Target, a four helix bundle protein from Bacteroidota: MDTEFTKEQSFFRFEDLRIYNKALDYIDWVYNATMLFPEEHTKELISKFNSSAQAIAFYIAEGSARNKSQFVYYLKLAKSSVRECVVLTSMAEKQTYLTGTLVEESRNELKEMTKMLGALIGSLQRPNHRYKEKDNGGGNYQPEETVEVNKY

Starting binder, a 94-residue minibinder: MSKKLKRKVRIALTLVAQMEHRAEKAEKLVGVDDPEIDKRKKRFRKAVKELKKAAKKLNPNDEESQKKFEEAKKKVKKEYEELMKALKKVLKKK

Folding the sequences together gives this model.
């Protein structure tokens, strides 16, 4: 079916970010993987794995509401949560709760998110990058030292 | 079947194969025939068979098929845990 829609931006602008949606997919992946872990001796592992995966999305969302430098700060926190998930994937492998193929899936998703976060951070740190925030879903971006005081 | 549902099926079936492998290793350690273990093995294998059937019927446009798949996953987990409990109980007596 080839129906064209006029696609409007989400009220919460971070929902349109590719990295945010990738993080949601990874959260779903972790939920489905850990749902079948044996519960004996695994409650802490399951809880931490899910919470660390969720934190990736939470940091992206919070940072998107902030100014440019704060957004970079929160994106670095998201990368830290990605690294936590790498450790947790390895812990699950050592305990034999994940197979080699599922370990590879997790690690590949985490690698991709690391690259995407790094690219976004690098983009935001370039001198001529334009970062814009909207009143209806974003924070306030107010770079004090920008030379853009002369508009138009 | 959607890419997201195919991933869920792959994850579930791979983890179930790990459960089967762990149960088989524990059975070898027990090393004896036991009626309760045999009962739990049959229930676990039946639950795995039903999960595989639910996975084949899984349809992104059919909420009932998705509900049945999720229920089948929970049943496999429950029967696996009961099987492992039975195996551990016999192993402790040795």
């Amino acid at each position: 079916m080839d129906t064209e829609f006029t696609k409007e931006q989400s009220f919460f602008r971070f929902e349109d970010l590719r990295i945010y949606n990738k993080a949601l997919d990874y959260i779903d992946w972790v939920y489905n993987a850990t749902m079948l872990f044996p519960e004996e001796h695994t409650k802490e592992l399951i809880s931490k794995f899910n919470s660390s995966a969720q934190a990736i999305a939470f940091y992206i969302a919070e940072g998107s509401a902030r100014n440019k430098s704060q957004f970079v700060y929160y994106l670095k926190l998201a990368k830290s949560s990605v690294r936590e998930c790498v450790v947790l994937t390895s812990m699950a492998e050592k305990q034999t709760y994940l197979t080699g193929t599922l370990v590879e899936e997790s690690r590949n998703e985490l690698k991709e998110m690391t690259k995407m976060l790094g690219a976004l951070i690098g983009s935001l740190q370039r001198p001529n990058h334009r970062y814009k925030e909207k009143d209806n879903g974003g924070g306030n971006y107010q770079p004090e030292e920008t030379v853009e005081v002369n508009k138009y | 079947m959607s890419k997201k549902l195919k991933r869920k099926v792959r994850i579930a079936l791979t983890l179930v194969a790990q459960m089967e492998h762990r149960a088989e290793k524990a059975e070898k350690l027990v090393g004896v025939d036991d009626p309760e273990i045999d009962k739990r093995k049959k229930r676990f294998r039946k639950a795995v068979k039903e999960l595989k059937k639910a996975a084949k019927k899984l349809n992104p446009n059919d909420e009932e098929s998705q509900k049945k798949f999720e229920e089948a996953k929970k049943k496999v987990k429950k029967e696996y845990e009961e099987l492992m409990k039975a195996l551990k109980k016999v192993l402790k007596k040795k």

All structures and effects on binding here are a model's predictions, presumably reasonable guesses but not measurements.

## Candidate 1

L15Q/E81Q: a worse binder, by prediction. Binder position 15 sits in helix 1 and position 81 in helix 3, and the swaps turned a hydrophobic side chain and an acidic one into neutral amides. Neither the start nor this variant could be placed reliably on the target, so there were no contacts to explain the drop. The start remained the current lead.

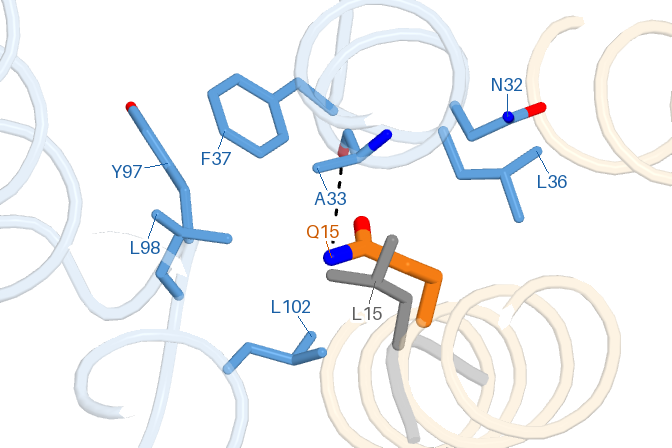
L15Q near target A33, L36, L98 and L102, with the old side chain gray, the new one orange and target residues blue. Dashes in these pictures mark polar contacts in a single prediction; the description keeps to bonds found in a majority of the models.

## Candidate 2

For this binder, Q18Y/K77R/E81D was predicted to hinder binding. It put an aromatic ring on helix 1 and made two charge-preserving changes on helix 3. The binding mode stayed uncertain, leaving no way to tell which swap hurt, and none was kept.

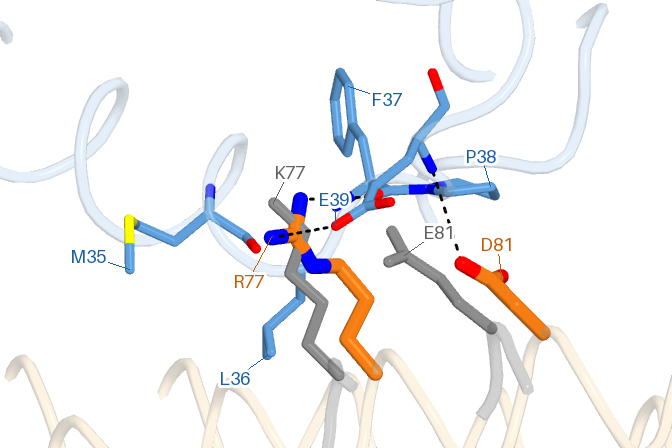
K77R and E81D with target M35 through E39.

## Candidate 3

The I11Y/L15M/E81D variant was expected to bind less strongly. On helix 1, a compact branched side chain became a bulky ring and a leucine became a more flexible methionine, while the acid on helix 3 was shortened. Again no trustworthy interface emerged to explain the result, so the start stayed in place.

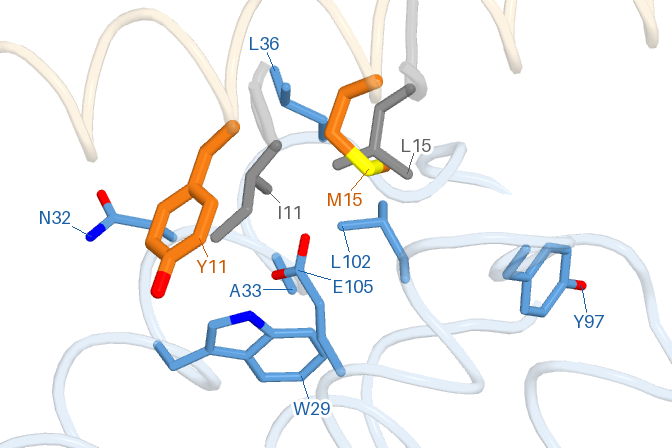
L15M and I11Y with target W29, N32, A33, L36 and L102.

## Candidate 4

K8S/K73R/K77R: a predicted better binder. Where the start had no definite placement, this one settled onto the target. Binder S8 on helix 1 and R73 on helix 3 both hydrogen bonded to target N32, and R73 also rested against M35. Binder R77 lay along target L36, F37, P38 and E39, with a hydrogen bond to the M35 backbone and a salt bridge to E39.

Arginine's flat guanidinium group can cover a surface while donating several hydrogen bonds, which plausibly suits this spot where a target helix ends in a loop. No swap can take the credit alone, and K77R had also been in the unsuccessful candidate 2. All three went into the current lead.

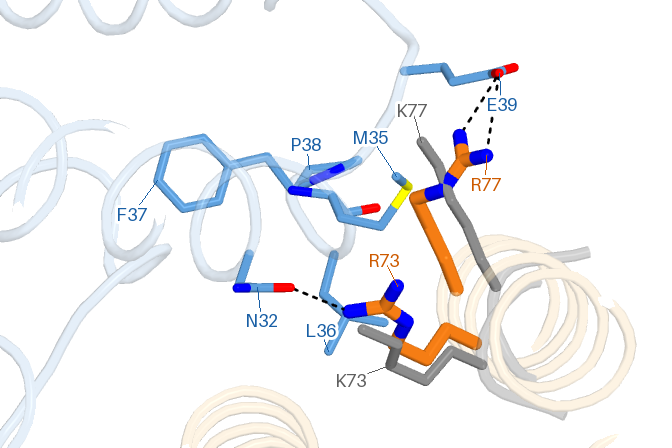
K77R and K73R with target N32 and M35 through E39.

## Candidate 5

T14Q/E81W helped binding in the prediction. On binder helix 1, Q14 leaned on target L102 just as T14 had. The visible change was on helix 3, where E81 had touched target P38 and hydrogen bonded to the E39 backbone. W81 kept P38, reached Y97 and hydrogen bonded to the L36 backbone instead.

An indole offers a broad face for proline and aromatic rings, plus an NH for a backbone carbonyl. Removing an acid near target E39 and E40 may also have helped, though the two swaps were not separated here. Both were carried forward.

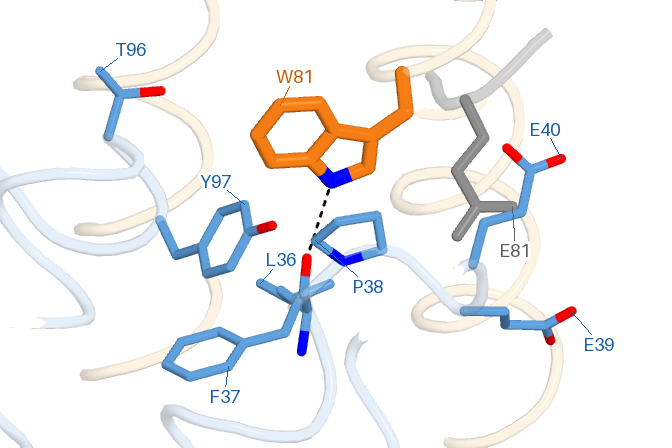
E81W with target L36 through E40, T96 and Y97.

## Candidate 6

The M19Q/R77K variant was modelled as binding far less strongly. In the current lead, binder M19 on helix 1 lay against target L36, while R77 held the M35 backbone, L36, F37 and E39. After the swaps, the model no longer found a dependable placement. Lysine keeps the charge but lacks arginine's flat, multi-donor tip, and glutamine is more polar than methionine. Either could have mattered, and both were discarded.

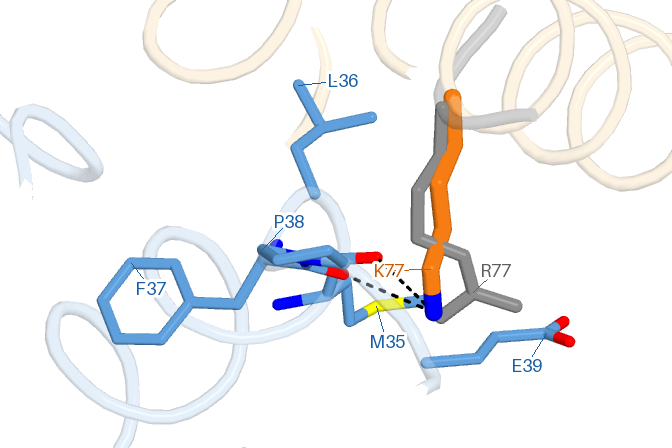
R77K with target M35 through E39.

## Candidate 7

R73W/K74E/R77M: a much worse binder, as computed. Binder K74 had no lasting contact, but R73 had hydrogen bonded to target N32, and R77 had supplied the backbone hydrogen bond at M35 and the salt bridge to E39. The variant's position on the target became uncertain. Stripping three positive charges from helix 3 and adding a negative one probably suited the nearby acidic loop poorly. The current lead was unchanged.

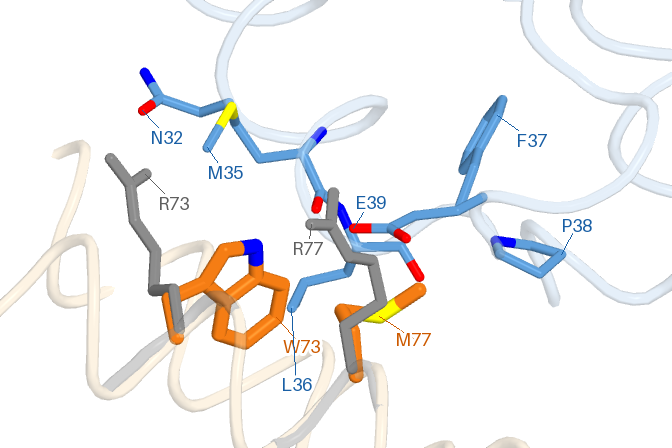
R77M and R73W, with the variant laid onto the earlier design's pose, beside target N32 and M35 through E39.

## Candidate 8

For this binder, A12L/R77A was expected to hinder binding. On helix 1, L12 made fuller contact with target L36, which A12 had only grazed. A77 also touched L36 but gave up the arginine's other interactions. Elsewhere, binder R7 lost its salt bridge to target D28, and R73 its hydrogen bond to N32. The extra hydrophobic contact apparently could not cover these losses, and the pair was dropped.

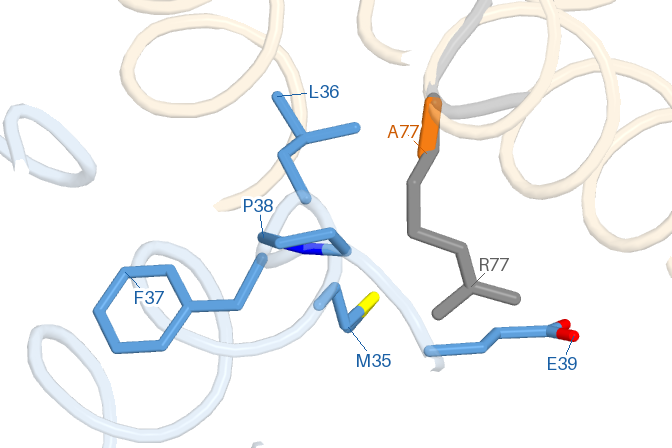
R77A with target M35 through E39.

## Candidate 9

The R10Q/I11Y/Q14F variant was predicted to bind much less strongly. All three sit on binder helix 1, where R10 had formed a salt bridge with target E105, I11 had nestled among W29, N32 and A33, and Q14 had touched L102. No reliable complex remained. Two large rings may have crowded the closely fitting helices just as a charge pair disappeared, but the causes could not be separated. Nothing was kept.

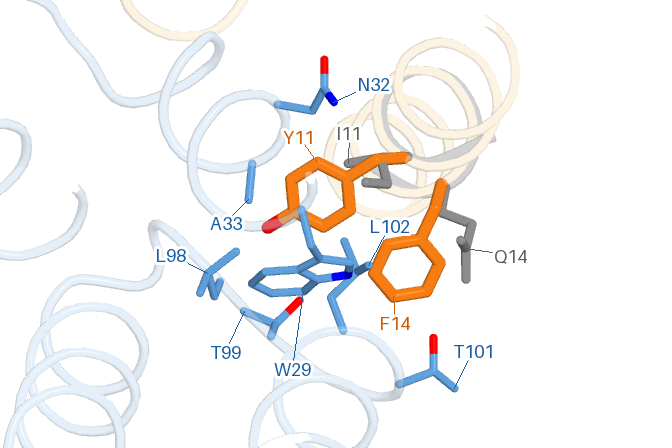
I11Y and Q14F, with the variant laid onto the earlier design's pose, beside target W29, N32, A33 and L102.

## Candidate 10

M19H/Y80L: a far better binder in the model. Binder M19 had rested on target L36, whereas H19 only brushed T96 and Y97. Position 80 on helix 3 had no persistent target contact as either residue. Meanwhile binder R73 gained contact with L36, Q18 traded packing against T99 for a hydrogen bond to T101, and R77 lost its bond to the M35 backbone.

These contacts do not readily explain so large a gain. The swaps may have adjusted how the binder's helices sit together. Both entered the current lead.

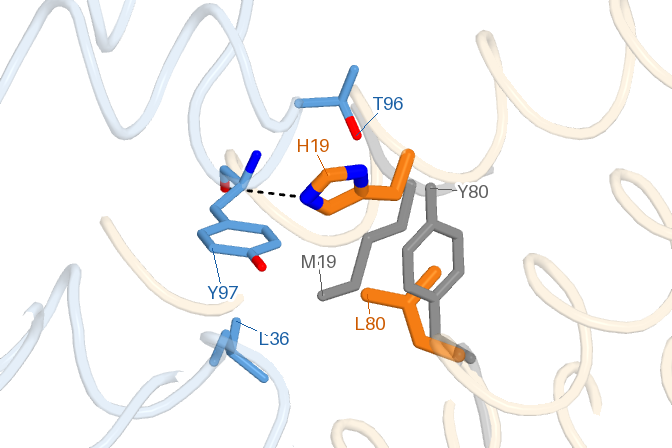
M19H and Y80L with target L36, T96 and Y97.

## Candidate 11

R10S/Q18G/L91E strongly hindered predicted binding. Binder S10 lost the arginine's salt bridge to target E105. G18, also on helix 1, gave up Q18's hydrogen bonds to T99 and T101 and only skimmed T99. Position 91 on helix 3 made no regular target contact before or after.

Some contacts appeared, including binder Q14 with E105 and H19 with T99, but K4 lost D28, I11 lost A33 and R22 lost its hydrogen bond to T96. That suggests helix 1 shifted, without showing which swap was responsible. The set was rejected.

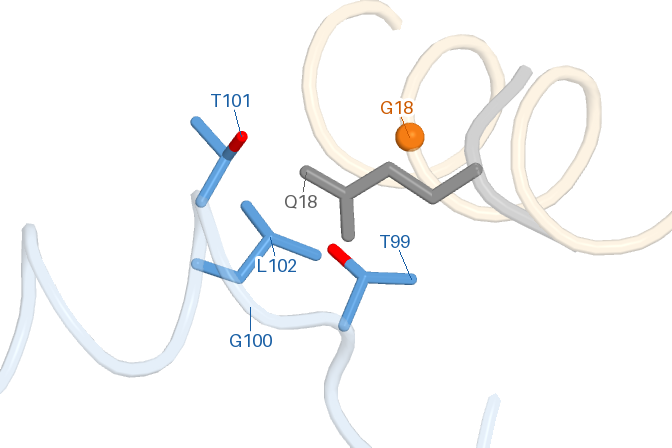
Q18G with target T99 through L102.

## Candidate 12

The Q18V/R73L variant was computed to bind far less strongly. Binder Q18 had hydrogen bonded to target T99 and T101, while R73 had bonded to N32 and lain across M35 and L36. The model could not settle on a placement afterward. Neither new side chain can form hydrogen bonds, so polar links on both contacting helices were removed at once, a likely reason for the drop. The current lead stood.

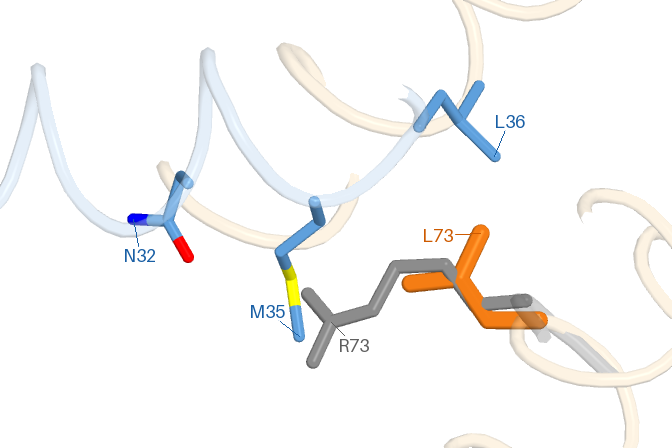
R73L with target N32, M35 and L36.

## Candidate 13

R7Y/R10I/I11L: a much worse binder, by prediction. Binder R7 on helix 1 had formed salt bridges with target D25 and D28, R10 had paired with E105, and I11 had fitted against W29, N32 and A33. The variant had no well-defined binding mode. Losing both arginines opposite these acids seems the likeliest cause, although leucine's different branching could have contributed. None was retained.

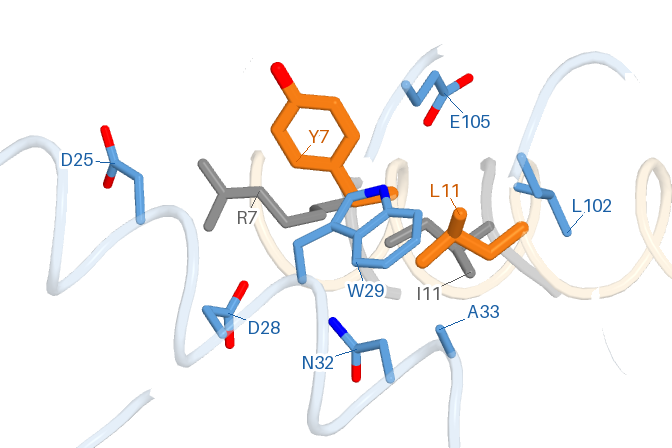
I11L and R7Y with target D25, D28, W29, N32, A33 and E105.

## Candidate 14

For this binder, Q18G/V32K/K74Q was predicted to help binding. G18 again surrendered the hydrogen bonds to target T99 and T101, keeping only a faint touch on T99. Binder position 32, in a loop, had no stable target contact either way, and Q74 on helix 3 just grazed M35. Elsewhere, binder L15 gained target L98, H19 gained T99, and R77 exchanged its E39 salt bridge for a hydrogen bond to the F37 backbone.

Removing the side chain at 18 may have let its neighbors approach the target loop. Since Q18G was also in candidate 11, that loss now looked more attributable to R10S or L91E. All three swaps joined the current lead.

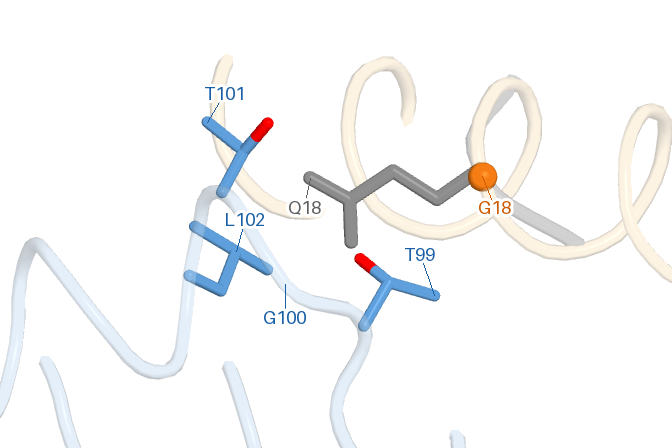
Q18G with target T99, G100, T101 and L102.

## Candidate 15

The R7K/A12H variant was expected to bind much less strongly. Binder R7 had spread over target D25, D28 and W29, forming salt bridges with both acids, whereas K7 scarcely reached D25. H12 pressed against target N32, where A12 had only skimmed L36. Binder R73 lost its N32 hydrogen bond and its L36 contact, and small gains at H19 and R77 did not compensate.

Charge alone seemed insufficient at position 7. Also, both larger residues tried at 12 coincided with R73 losing N32, hinting at crowding. Both swaps were dropped.

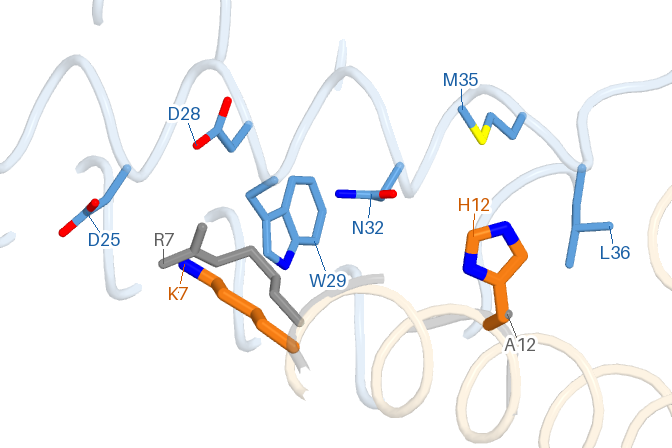
R7K and A12H with target D25, D28, W29, N32, M35 and L36.

## Candidate 16

K42A/W81T: a far worse binder, as modelled. Position 42 on binder helix 2 had no consistent target contact in either design. W81 had hydrogen bonded to the target L36 backbone and covered F37, P38 and Y97, while T81 only touched E39 and bonded to its backbone.

The neighbors rearranged too. Binder H19 left Y97 and T99 for the L36 backbone, V76 met L36, and R77 lost F37 but regained its E39 salt bridge. Threonine was probably too small to span the two target loops, though an indirect effect of K42A remains possible. The current lead was kept.

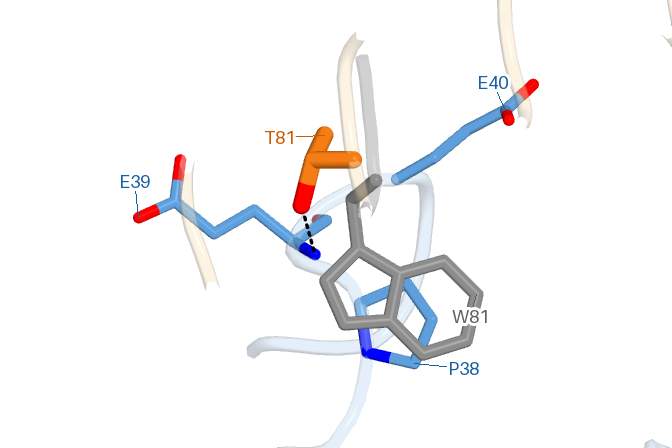
W81T, with the old binder laid onto the new pose, beside target P38, E39 and E40.

## Candidate 17

K3Q/R22A/R77E severely hindered binding in the prediction. On helix 1, binder K3 had formed a salt bridge with target D25, and R22 had rested on and hydrogen bonded to T96. R77 had engaged L36, F37 and E39. No credible placement survived. Glutamate at 77 cannot donate the backbone hydrogen bond and would likely be repelled by E39, but the other two losses may share the blame. The set was discarded.

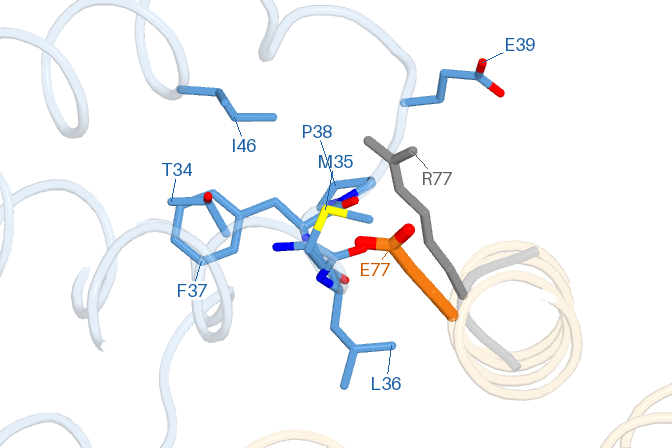
R77E, with the variant laid onto the earlier design's pose, beside target T34 through E39 and I46.

## The best design and what the target wants

Candidate 14 was the best overall, with a confidently modelled interface and far better predicted binding than the start. It carried K8S/T14Q/Q18G/M19H/V32K/K73R/K74Q/K77R/Y80L/E81W.

Its sequence: MSKKLKRSVRIALQLVAGHEHRAEKAEKLVGKDDPEIDKRKKRFRKAVKELKKAAKKLNPNDEESQKKFEEARQKVRKELWELMKALKKVLKKK

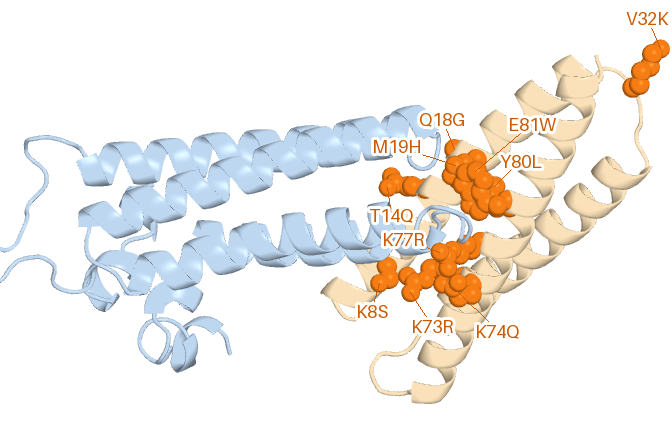
The whole final complex, with the target pale blue, the binder pale orange and side chains that differ from the start as orange spheres.

The predictions favored a hydrophobic center bordered by positive charges and hydrogen bond donors, with the caveat that every swap was tried in combination. On binder helix 1, K3 and R7 met target D25, R7 also met D28, and R10 met E105. Medium aliphatic residues filled the middle: I11 against target W29, N32 and A33, and L15 against A33, L36, L98 and L102. Small, polar S8 bonded to N32, Q14 rested on L102, and H19 and R22 engaged the target's T96 to T99 loop, with glycine accepted at 18.

On binder helix 3, the model favored arginine at 73 for target N32, M35 and L36, and at 77 for L36, F37 and E39. It preferred tryptophan at 81, spanning F37, P38 and Y97 while bonding to the L36 backbone. Binder K85 added a salt bridge to E40.

The predictions argued against replacing binder arginines 7, 10, 73 or 77, even with lysine at 7 or 77. They also disfavored designs with tyrosine at 11, a larger residue at 12, an acid at 77 or a small side chain at 81.